Antibody Fv variants against a Pirellulaceae two-component response regulator

The target is a two-component response regulator protein from Pirellulaceae; the sequence may be one domain of it.

Target sequence: MQSLHVLVIEDDVDFANTLEMTLRASHHHVTVTHNWLSVMAKLRTDDFDLIVADVETPTGNGLTALEFLNQDDAVAKIEKVFVTGRDDAETMRRCREMNAAYLHKTPRVFAELDEFVRSICNTPARVHA

Starting binder, an antibody Fv with heavy chain (H:) and light chain (L:), each numbered sequentially from its first residue: VH: QVQLQESGPGLVAPSQSLSITCTVSGFSLTSSIVNWVRQPPGKGLEWLGMIDDEGDTAYNSALKSRLSISKDNSKSQVFLKMNSLHTDDTARYYCARQPKQGLDYWGQGTTVTVSS VL: DIVLTQSPASLSASVGETVTITCRASGNIDDDLAWYQQKQGKSPQLLVYYASRLEDGVPSRFSGSGSGTQYSLKINSLQPDDFGSYYCQHNFLVSTFGGGTKLEIK

The predicted pose of the binder on its target:
Amino acid sequence: MQSLHVLVIEDDVDFANTLEMTLRASHHHVTVTHNWLSVMAKLRTDDFDLIVADVETPTGNGLTALEFLNQDDAVAKIEKVFVTGRDDAETMRRCREMNAAYLHKTPRVFAELDEFVRSICNTPARVHA
Amino acid sequence: QVQLQESGPGLVAPSQSLSITCTVSGFSLTSSIVNWVRQPPGKGLEWLGMIDDEGDTAYNSALKSRLSISKDNSKSQVFLKMNSLHTDDTARYYCARQPKQGLDYWGQGTTVTVSS
Amino acid sequence: DIVLTQSPASLSASVGETVTITCRASGNIDDDLAWYQQKQGKSPQLLVYYASRLEDGVPSRFSGSGSGTQYSLKINSLQPDDFGSYYCQHNFLVSTFGGGTKLEIK
């Protein structure tokens, strides 16, 4: 199974730790951040295969942040999944428009995330354009 | 209990540098964002910049060339430095904690007067 | 860069009245907006974050509303302790404050 380098943005430290543990148990390389300023810093220095993002963060709405960051083609090519407590139609629509997966924060979300990441690993070449 | 306390020089001459220390307690700088905000006498609030849990910074674009924010996690201290002072930099300077999309705890502020 | 325009700049009202203060953004800010109260000589206090969520310990007579570029802070049944200045703040990586609204006793 392919090992991914995953960037997690989640302000709830306990939830972020559980996301990290779930992904590391499947042998992925995980970098955890808690705000979008840290995300921008990590994106300048490292390469990532997947961003796991919350919508509500202290430094701005995560949908707005990734819509902004996706103006850089290198960031736009990174796979994205939102893990969020929001379940409204507008949130889901914005995820689809940026070609990002959407997972609702339920007790099943960790298993659903692991399943989504497996689907990425089993696709030999992912091309967005 | 969460507290922030600013400590600064009081009076500074024009063209010199300003250094202010924010000492925090009741929370860790390794898990929090701290902002700097100033307020000139009789005027509104002006955001200066912030430093996050990992030490990354962002600044007010109009002031960026003169500002530097740093911290010492082990001392629970955040530092503001501003170079090339003008009399317009006279203000009350605050540090404030940002746990979510708002600044929930503020220091009492420290007044800095820039005058000959 | 987002610019926040508060109105009115000042407002006189009596105890018991209901007032509304507005904050207009120069572009869509997606509810990334907070409201603060500052009493004379004191540090600002957070009232509302994410446009409409009331900070713990803030009386329920305060409420925030709005979306997109138009946001409001409503204060029902003004109390003597509510007089002072009010600021909106947008925070998206960098931050900006509105110009403030001074609320005075009529």

Structures and outcomes alike are computed, not measured: each change in binding reflects how a structure prediction model scores that variant's interface.

The first variant carries two replacements, H:Asp52Glu in CDR-H2 and L:Tyr50Leu in CDR-L2. In the starting design, H:Asp52 hydrogen-bonds to the target's Asn35 and Ser38 and packs against Asn35. L:Tyr50 packs against the target's Glu56, and its side chain hydrogen-bonds to the backbone of Thr57. It is through H:Asp52Glu and L:Tyr50Leu that the binder is modified, and its predicted affinity for the target falls sharply. H:Glu52 keeps the bond to Ser38 but loses the one to Asn35, while L:Leu50 makes only slight contact with Glu56. The salt bridge from H:Glu54 to the target's Lys42 also disappears. Leucine cannot replace tyrosine's hydrogen bond, and the longer acid may fit less well, but the two effects are not separated. The starting design stays the incumbent.

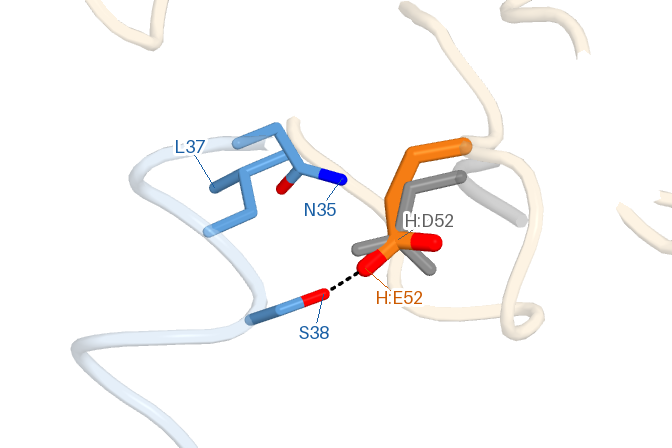
Close-up of H:Asp52Glu, with the old side chain in gray, the new one in orange and the target's Asn35, Leu37 and Ser38 in blue. These views use one predicted model apiece and draw its polar contacts as dashes; the text follows the consensus of the predictions, so the two can differ.

The next variant combines H:Gln101Asn in CDR-H3 with L:Leu93Val in CDR-L3. H:Gln101 only grazes the target's Pro58. L:Leu93 packs against Trp36 and Met40, and its backbone pairs with the backbone of Thr59. Together, H:Gln101Asn and L:Leu93Val are predicted to be favorable for binding. H:Asn101 now hydrogen-bonds to the backbone of Pro58, and L:Val93 keeps its earlier contacts while adding Leu37. The shorter amide and the smaller nonpolar side chain may both suit their places, though the pair was only tried together. Both replacements are carried forward in the new incumbent.

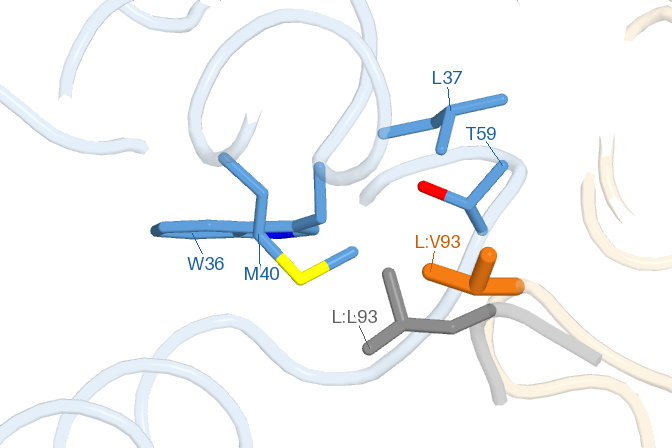
Close-up of L:Leu93Val with the target's Trp36, Leu37, Met40 and Thr59.

L:Asp30Tyr, in CDR-L1, comes next. L:Asp30 packs against the target's Asn61, hydrogen-bonds to Thr64 and forms a salt bridge with Arg94, but it also lies close to Glu67, which has the same charge. The short version for L:Asp30Tyr: likely no real change in binding. L:Tyr30 packs against Asn61, Thr64 and Arg94. Aromatic contact may roughly make up for the lost salt bridge, with the repulsion from Glu67 also relieved. The incumbent keeps L:Asp30.

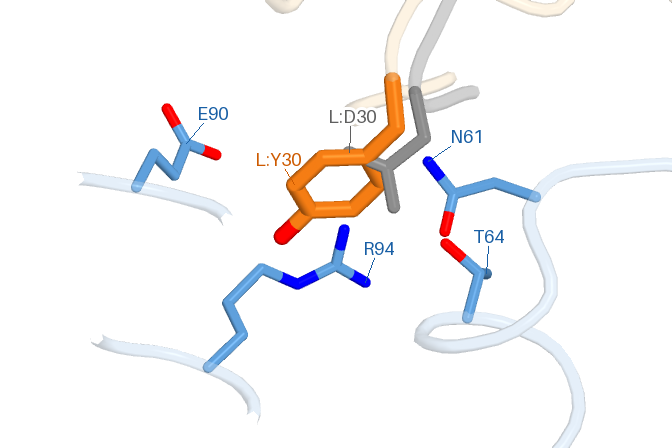
Close-up of L:Asp30Tyr with the target's Asn61, Thr64, Glu90 and Arg94.

H:Glu54Asp shortens an acidic side chain in CDR-H2. H:Glu54 forms a salt bridge with the target's Lys42. The H:Glu54Asp variant is set against the incumbent, and its predicted binding to the target is found to be inferior. H:Asp54 hydrogen-bonds to Ser38 instead, and the salt bridge is gone. The charge is unchanged, so the likely problem is reach: aspartate is one carbon shorter. The incumbent stands.

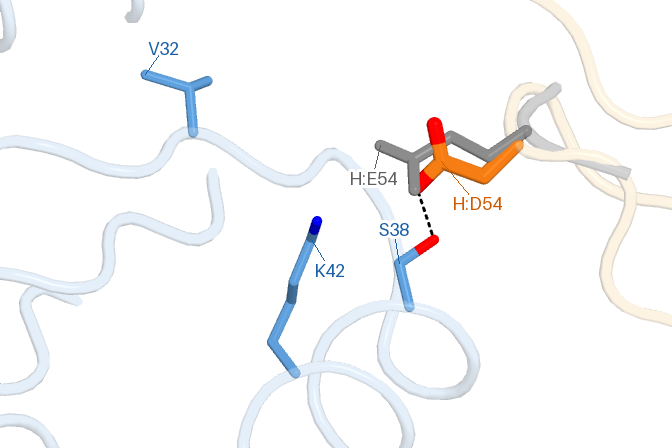
Close-up of H:Glu54Asp with the target's Val32, Ser38 and Lys42.

Two replacements follow together, H:Asn101Arg and L:Asp30Phe. H:Asn101 holds the backbone of the target's Pro58 with a hydrogen bond, and L:Asp30 has the contacts already described with Asn61, Thr64 and Arg94. If the binder is edited by H:Asn101Arg and L:Asp30Phe, it is expected to bind the target much less strongly. H:Arg101 finds no lasting partner on the target, while L:Phe30 packs against Thr64 and Arg94 without any polar bond. The large, charged arginine may be a poor substitute for the compact amide, but the share owed to each replacement is unknown. Neither is kept.

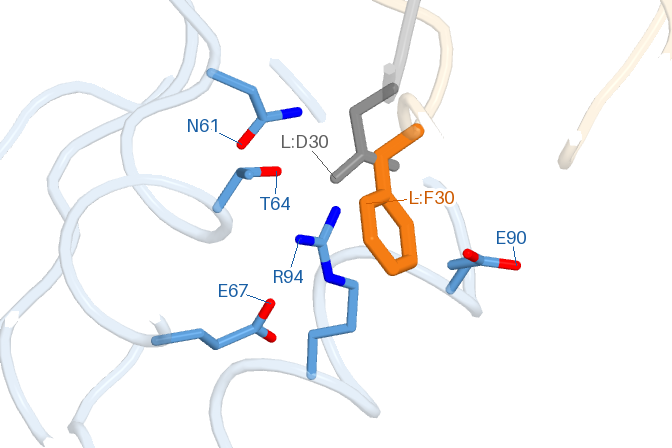
Close-up of L:Asp30Phe with the target's Asn61, Thr64, Glu67, Glu90 and Arg94.

The following variant pairs H:Asp53Ser in CDR-H2 with L:Asn91Ser in CDR-L3. H:Asp53 hydrogen-bonds to the target's Asn35. L:Asn91 has only slight contact with Pro58, Thr59 and Gly60. It is through H:Asp53Ser and L:Asn91Ser that the binder is modified, and its predicted affinity for the target drops by a large margin. H:Ser53 no longer reaches the target, and L:Ser91 touches the same three residues as lightly as before. The bonds from H:Glu54 to Lys42 and from H:Asn101 to Pro58 are lost too. Serine is shorter and uncharged, which may explain the lost bond at position 53, but the replacements are not separated. The incumbent is unchanged.

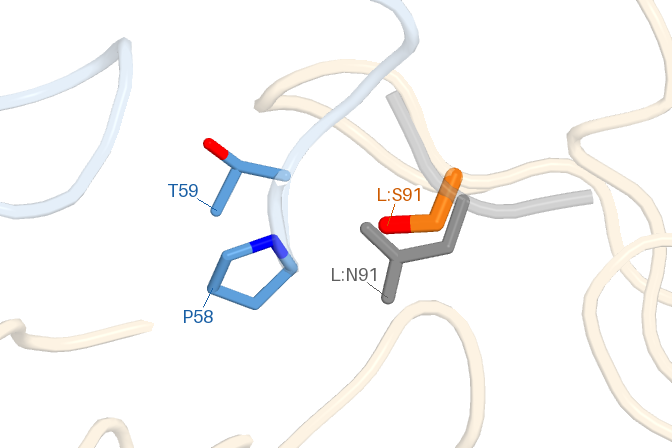
Close-up of L:Asn91Ser with the target's Pro58 and Thr59.

H:Asp52Ile tests a nonpolar side chain where H:Asp52 hydrogen-bonds to the target's Asn35 and Ser38. H:Asp52Ile is predicted to be strongly unfavorable for binding. The model does not place the isoleucine with confidence, so its new contacts cannot be read. What is certain is that its side chain cannot form hydrogen bonds, and that loss beside two polar target residues is the likely reason. H:Asp52 remains.

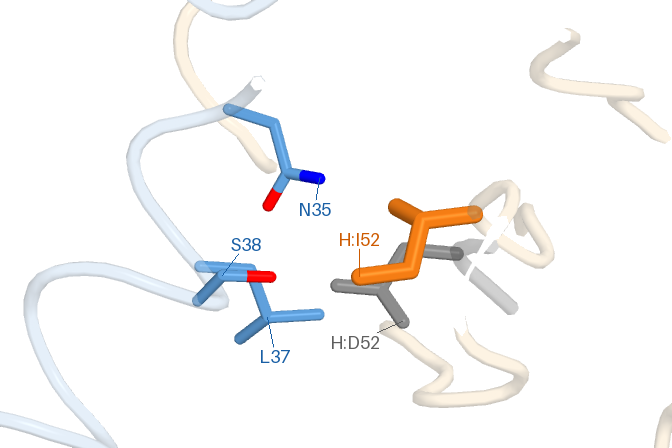
Close-up of H:Asp52Ile with the target's Asn35, Leu37 and Ser38.

H:Lys100Leu replaces a charged side chain in CDR-H3 with a nonpolar one. In the incumbent, H:Lys100 lies near the target's Asp11 and Pro58 with only slight contact. The short version for H:Lys100Leu: likely much worse binding. H:Leu100 grazes the same two residues, but the neighboring H:Asn101 loses its hydrogen bond to the backbone of Pro58. Losing a positive charge near Asp11 may also matter, though such light contacts do not fully explain so large a drop. The lysine stays.

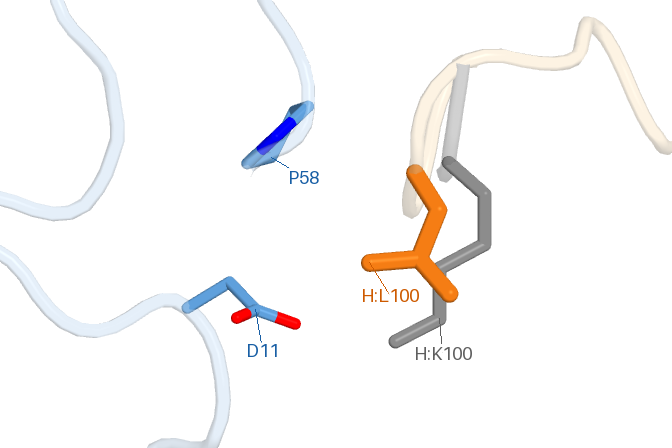
Close-up of H:Lys100Leu with the target's Asp11 and Pro58.

H:Thr57Val, at the edge of the CDR-H2 contact, swaps a hydroxyl for a methyl group. H:Thr57 just reaches the target's Leu37. The H:Thr57Val variant is set against the incumbent, and its predicted binding is found to be indistinguishable. H:Val57 touches Leu37 just as lightly. The two side chains are nearly the same size, and the hydroxyl had no bond to the target to lose. The incumbent keeps threonine.

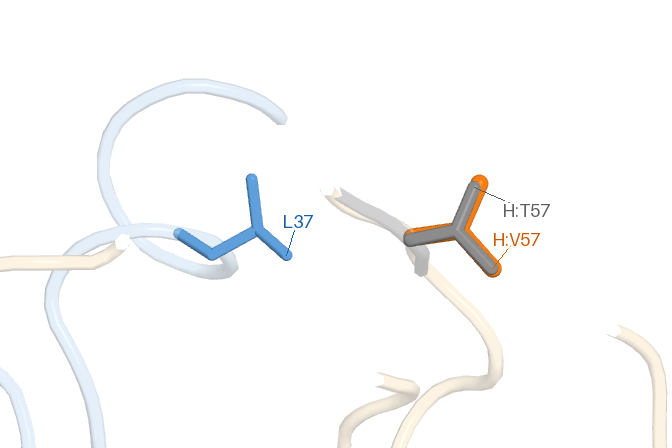
Close-up of H:Thr57Val with the target's Leu37.

L:Tyr50Asn takes the aromatic ring out of CDR-L2. L:Tyr50 packs against the target's Glu56 and hydrogen-bonds to the backbone of Thr57. If the binder is edited by L:Tyr50Asn, it is expected to bind the target about as strongly. L:Asn50 keeps only a light touch on Glu56, so the contacts alone would suggest a loss. The tyrosine's contacts may therefore contribute little to the prediction. The incumbent keeps L:Tyr50.

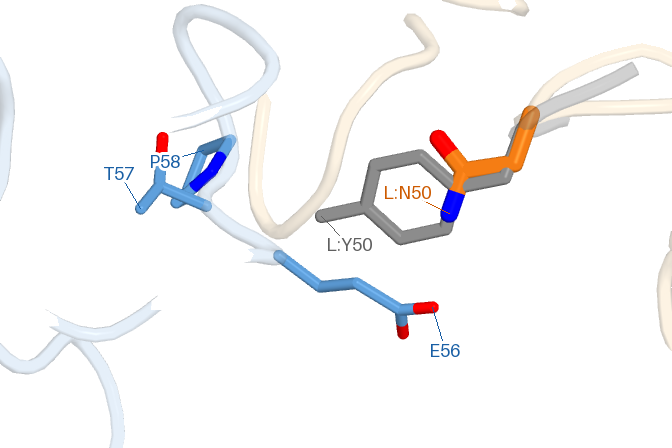
Close-up of L:Tyr50Asn with the target's Glu56, Thr57 and Pro58.

L:Asn91Val now changes CDR-L3 on its own. L:Asn91 lightly touches the target's Pro58, Thr59 and Gly60, with no hydrogen bond to any of them. It is through L:Asn91Val that the binder is modified, and its predicted affinity for the target rises. L:Val91 makes the same light contacts, while H:Ala58, on the other chain, now packs against Leu37. A nonpolar side chain may suit this spot better than an amide with no partner on the target, though the direct contacts do not show why. L:Val91 joins the incumbent.

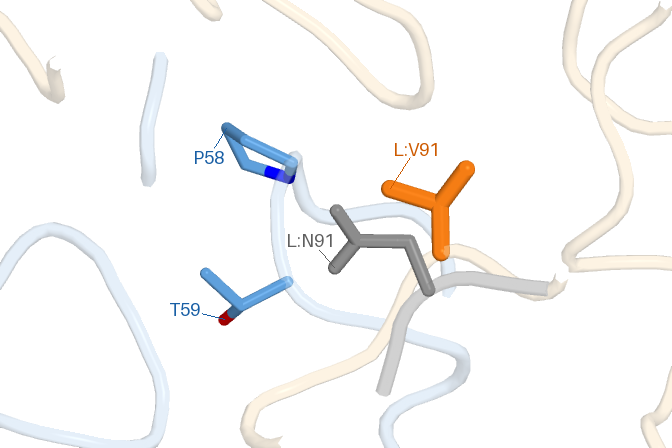
Close-up of L:Asn91Val with the target's Pro58 and Thr59.

L:Tyr50Asp returns to CDR-L2, where the tyrosine still packs against Glu56 and bonds to the backbone of Thr57. L:Tyr50Asp is predicted to be unfavorable for binding. L:Asp50 makes no lasting contact with the target. Asparagine is almost the same size and was neutral here, so the likely culprit is the negative charge, placed near the target's own negative Glu56. The tyrosine stays.

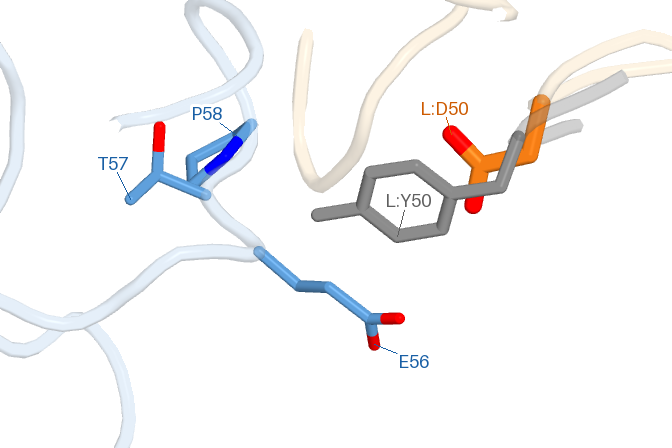
Close-up of L:Tyr50Asp with the target's Glu56, Thr57 and Pro58.

The next variant joins H:Thr57Ile to L:Val93Ala. H:Thr57 grazes the target's Leu37; L:Val93 packs against Trp36, Leu37 and Met40 and pairs through its backbone with Thr59. The short version for H:Thr57Ile with L:Val93Ala: likely worse binding. H:Ile57 still only grazes Leu37. L:Ala93 keeps the backbone pairing and the contact with Leu37 but loses Trp36 and Met40. Alanine is probably too small to fill the space, although the isoleucine's part is not isolated. Neither replacement is carried forward.

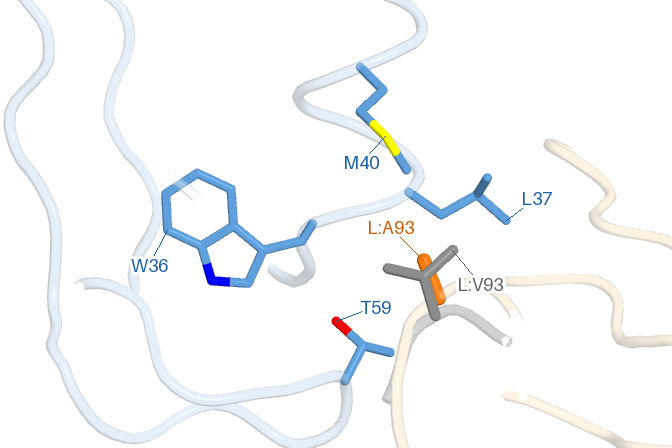
Close-up of L:Val93Ala with the target's Trp36, Leu37, Met40 and Thr59.

L:Tyr50Asn is tried again, this time with L:Val91 in place. The tyrosine's contacts with Glu56 and Thr57 are as before. The L:Tyr50Asn variant is set against the incumbent, and its predicted binding is again found to be indistinguishable. L:Asn50 now has no lasting contact at all. That fits the earlier reading that a neutral side chain is tolerated here even when it touches little. The incumbent is unchanged.

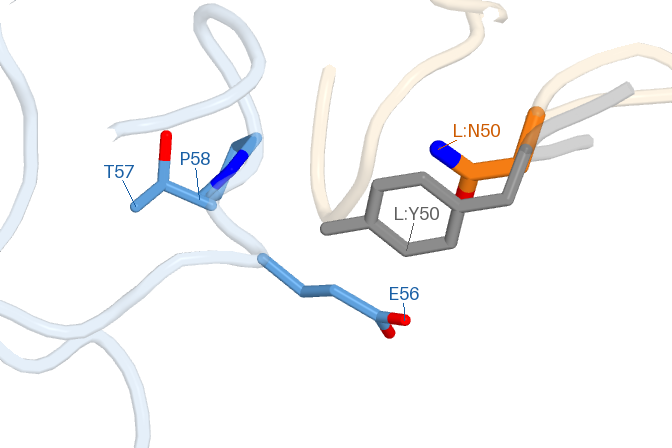
Close-up of L:Tyr50Asn, in the background with L:Val91, with the target's Glu56, Thr57 and Pro58.

L:Asp30Tyr also returns in the L:Val91 background. L:Asp30 still packs against Asn61, bonds to Thr64, pairs with Arg94 and sits near the like-charged Glu67. If the binder is edited by L:Asp30Tyr, it is now expected to bind the target more strongly. L:Tyr30 packs against Asn61, Glu90 and Arg94. Broad aromatic contact without a negative charge near Glu67 may help, but the contacts do not settle why the same replacement was neutral before. L:Tyr30 is carried forward.

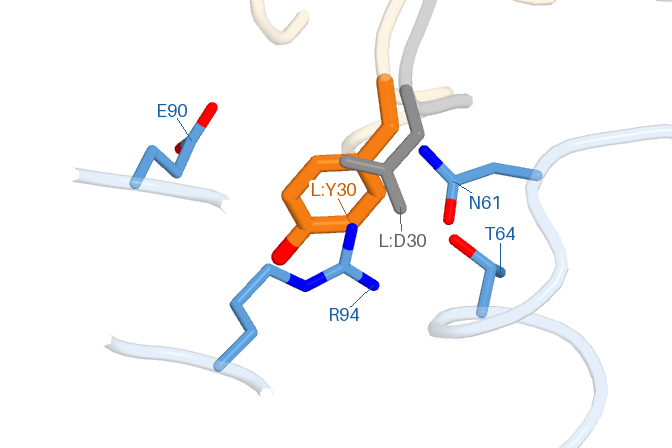
Close-up of L:Asp30Tyr, in the background with L:Val91, with the target's Asn61, Thr64, Glu90 and Arg94.

L:Val91Ser puts a small polar side chain back into CDR-L3, where L:Val91 lightly touches Pro58, Thr59 and Gly60. It is through L:Val91Ser that the binder is modified, and its predicted affinity for the target falls steeply. L:Ser91 has the same light contacts, and L:Asp31 even gains a salt bridge with the target's Arg86. Against that, H:Ala58 loses Leu37 and H:Asn101 loses its bond to Pro58. Serine's smaller, polar side chain may support the surrounding loops less well. Valine stays.

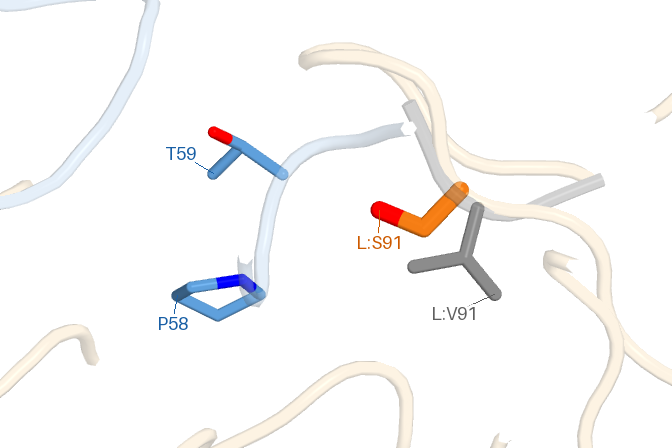
Close-up of L:Val91Ser with the target's Pro58 and Thr59.

The last variant combines L:Tyr30Glu with L:Val91Ile. L:Tyr30 packs against Asn61, Glu90 and Arg94, and L:Val91 keeps its light contacts. Together, L:Tyr30Glu and L:Val91Ile are predicted to be unfavorable for binding. L:Glu30 gains a salt bridge with Arg94 but gives up the contact with Glu90, and L:Ile91 touches the same residues as valine did. H:Asp52 and H:Ala58 both lose their packing against Leu37. A negative charge near Glu90 may offset the new salt bridge, but the two replacements are not separated.

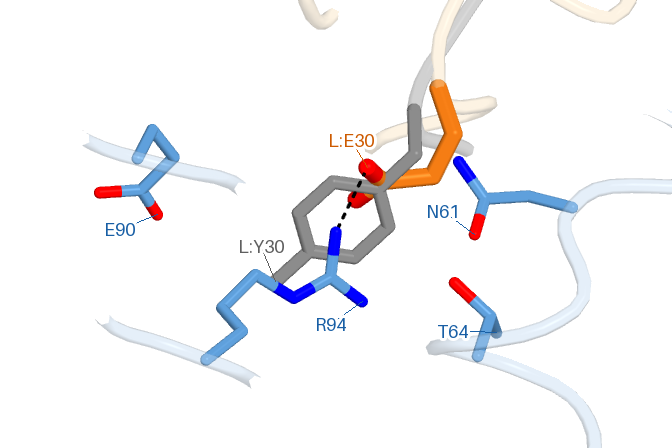
Close-up of L:Tyr30Glu with the target's Asn61, Thr64, Glu90 and Arg94.

The overall best is therefore the incumbent with H:Gln101Asn, L:Leu93Val, L:Asn91Val and L:Asp30Tyr, predicted to bind far better than the starting design.

Final binder sequence: VH: QVQLQESGPGLVAPSQSLSITCTVSGFSLTSSIVNWVRQPPGKGLEWLGMIDDEGDTAYNSALKSRLSISKDNSKSQVFLKMNSLHTDDTARYYCARQPKNGLDYWGQGTTVTVSS VL: DIVLTQSPASLSASVGETVTITCRASGNIYDDLAWYQQKQGKSPQLLVYYASRLEDGVPSRFSGSGSGTQYSLKINSLQPDDFGSYYCQHVFVVSTFGGGTKLEIK

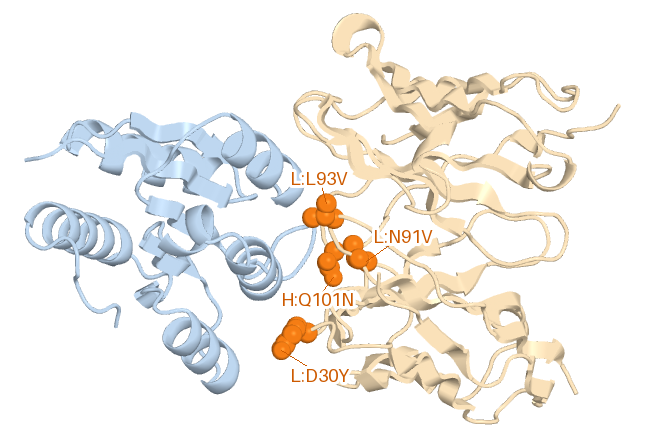
The whole final complex, with the target in pale blue, the binder in pale orange and the side chains that differ from the start as orange spheres.

What the predictions favor is a polar, acidic CDR-H2 facing the target's Asn35, Ser38 and Lys42. Position H:52 wants aspartate: isoleucine costs a great deal, and glutamate did badly in a pair. H:54 wants the full length of glutamate to reach Lys42. H:53 probably wants its aspartate, though serine was tried only alongside another replacement. H:57 matters little, at least between threonine and valine.

In CDR-H3, H:Lys100 is worth keeping, and a compact asparagine at H:101 looks suited to the backbone of Pro58, with arginine a doubtful choice. In CDR-L3, L:91 favors valine over asparagine or serine. L:93 appears to want a mid-sized nonpolar side chain against Trp36, Leu37 and Met40, although both changes there came in pairs.

L:30 accepts tyrosine, with a benefit that depends on the rest of the design; phenylalanine and glutamate were each tried only in losing pairs. L:50 tolerates tyrosine or asparagine but not aspartate, so added negative charge near Glu56 is best avoided. So is trading away the polar side chains that hold Asn35, Ser38 and Lys42.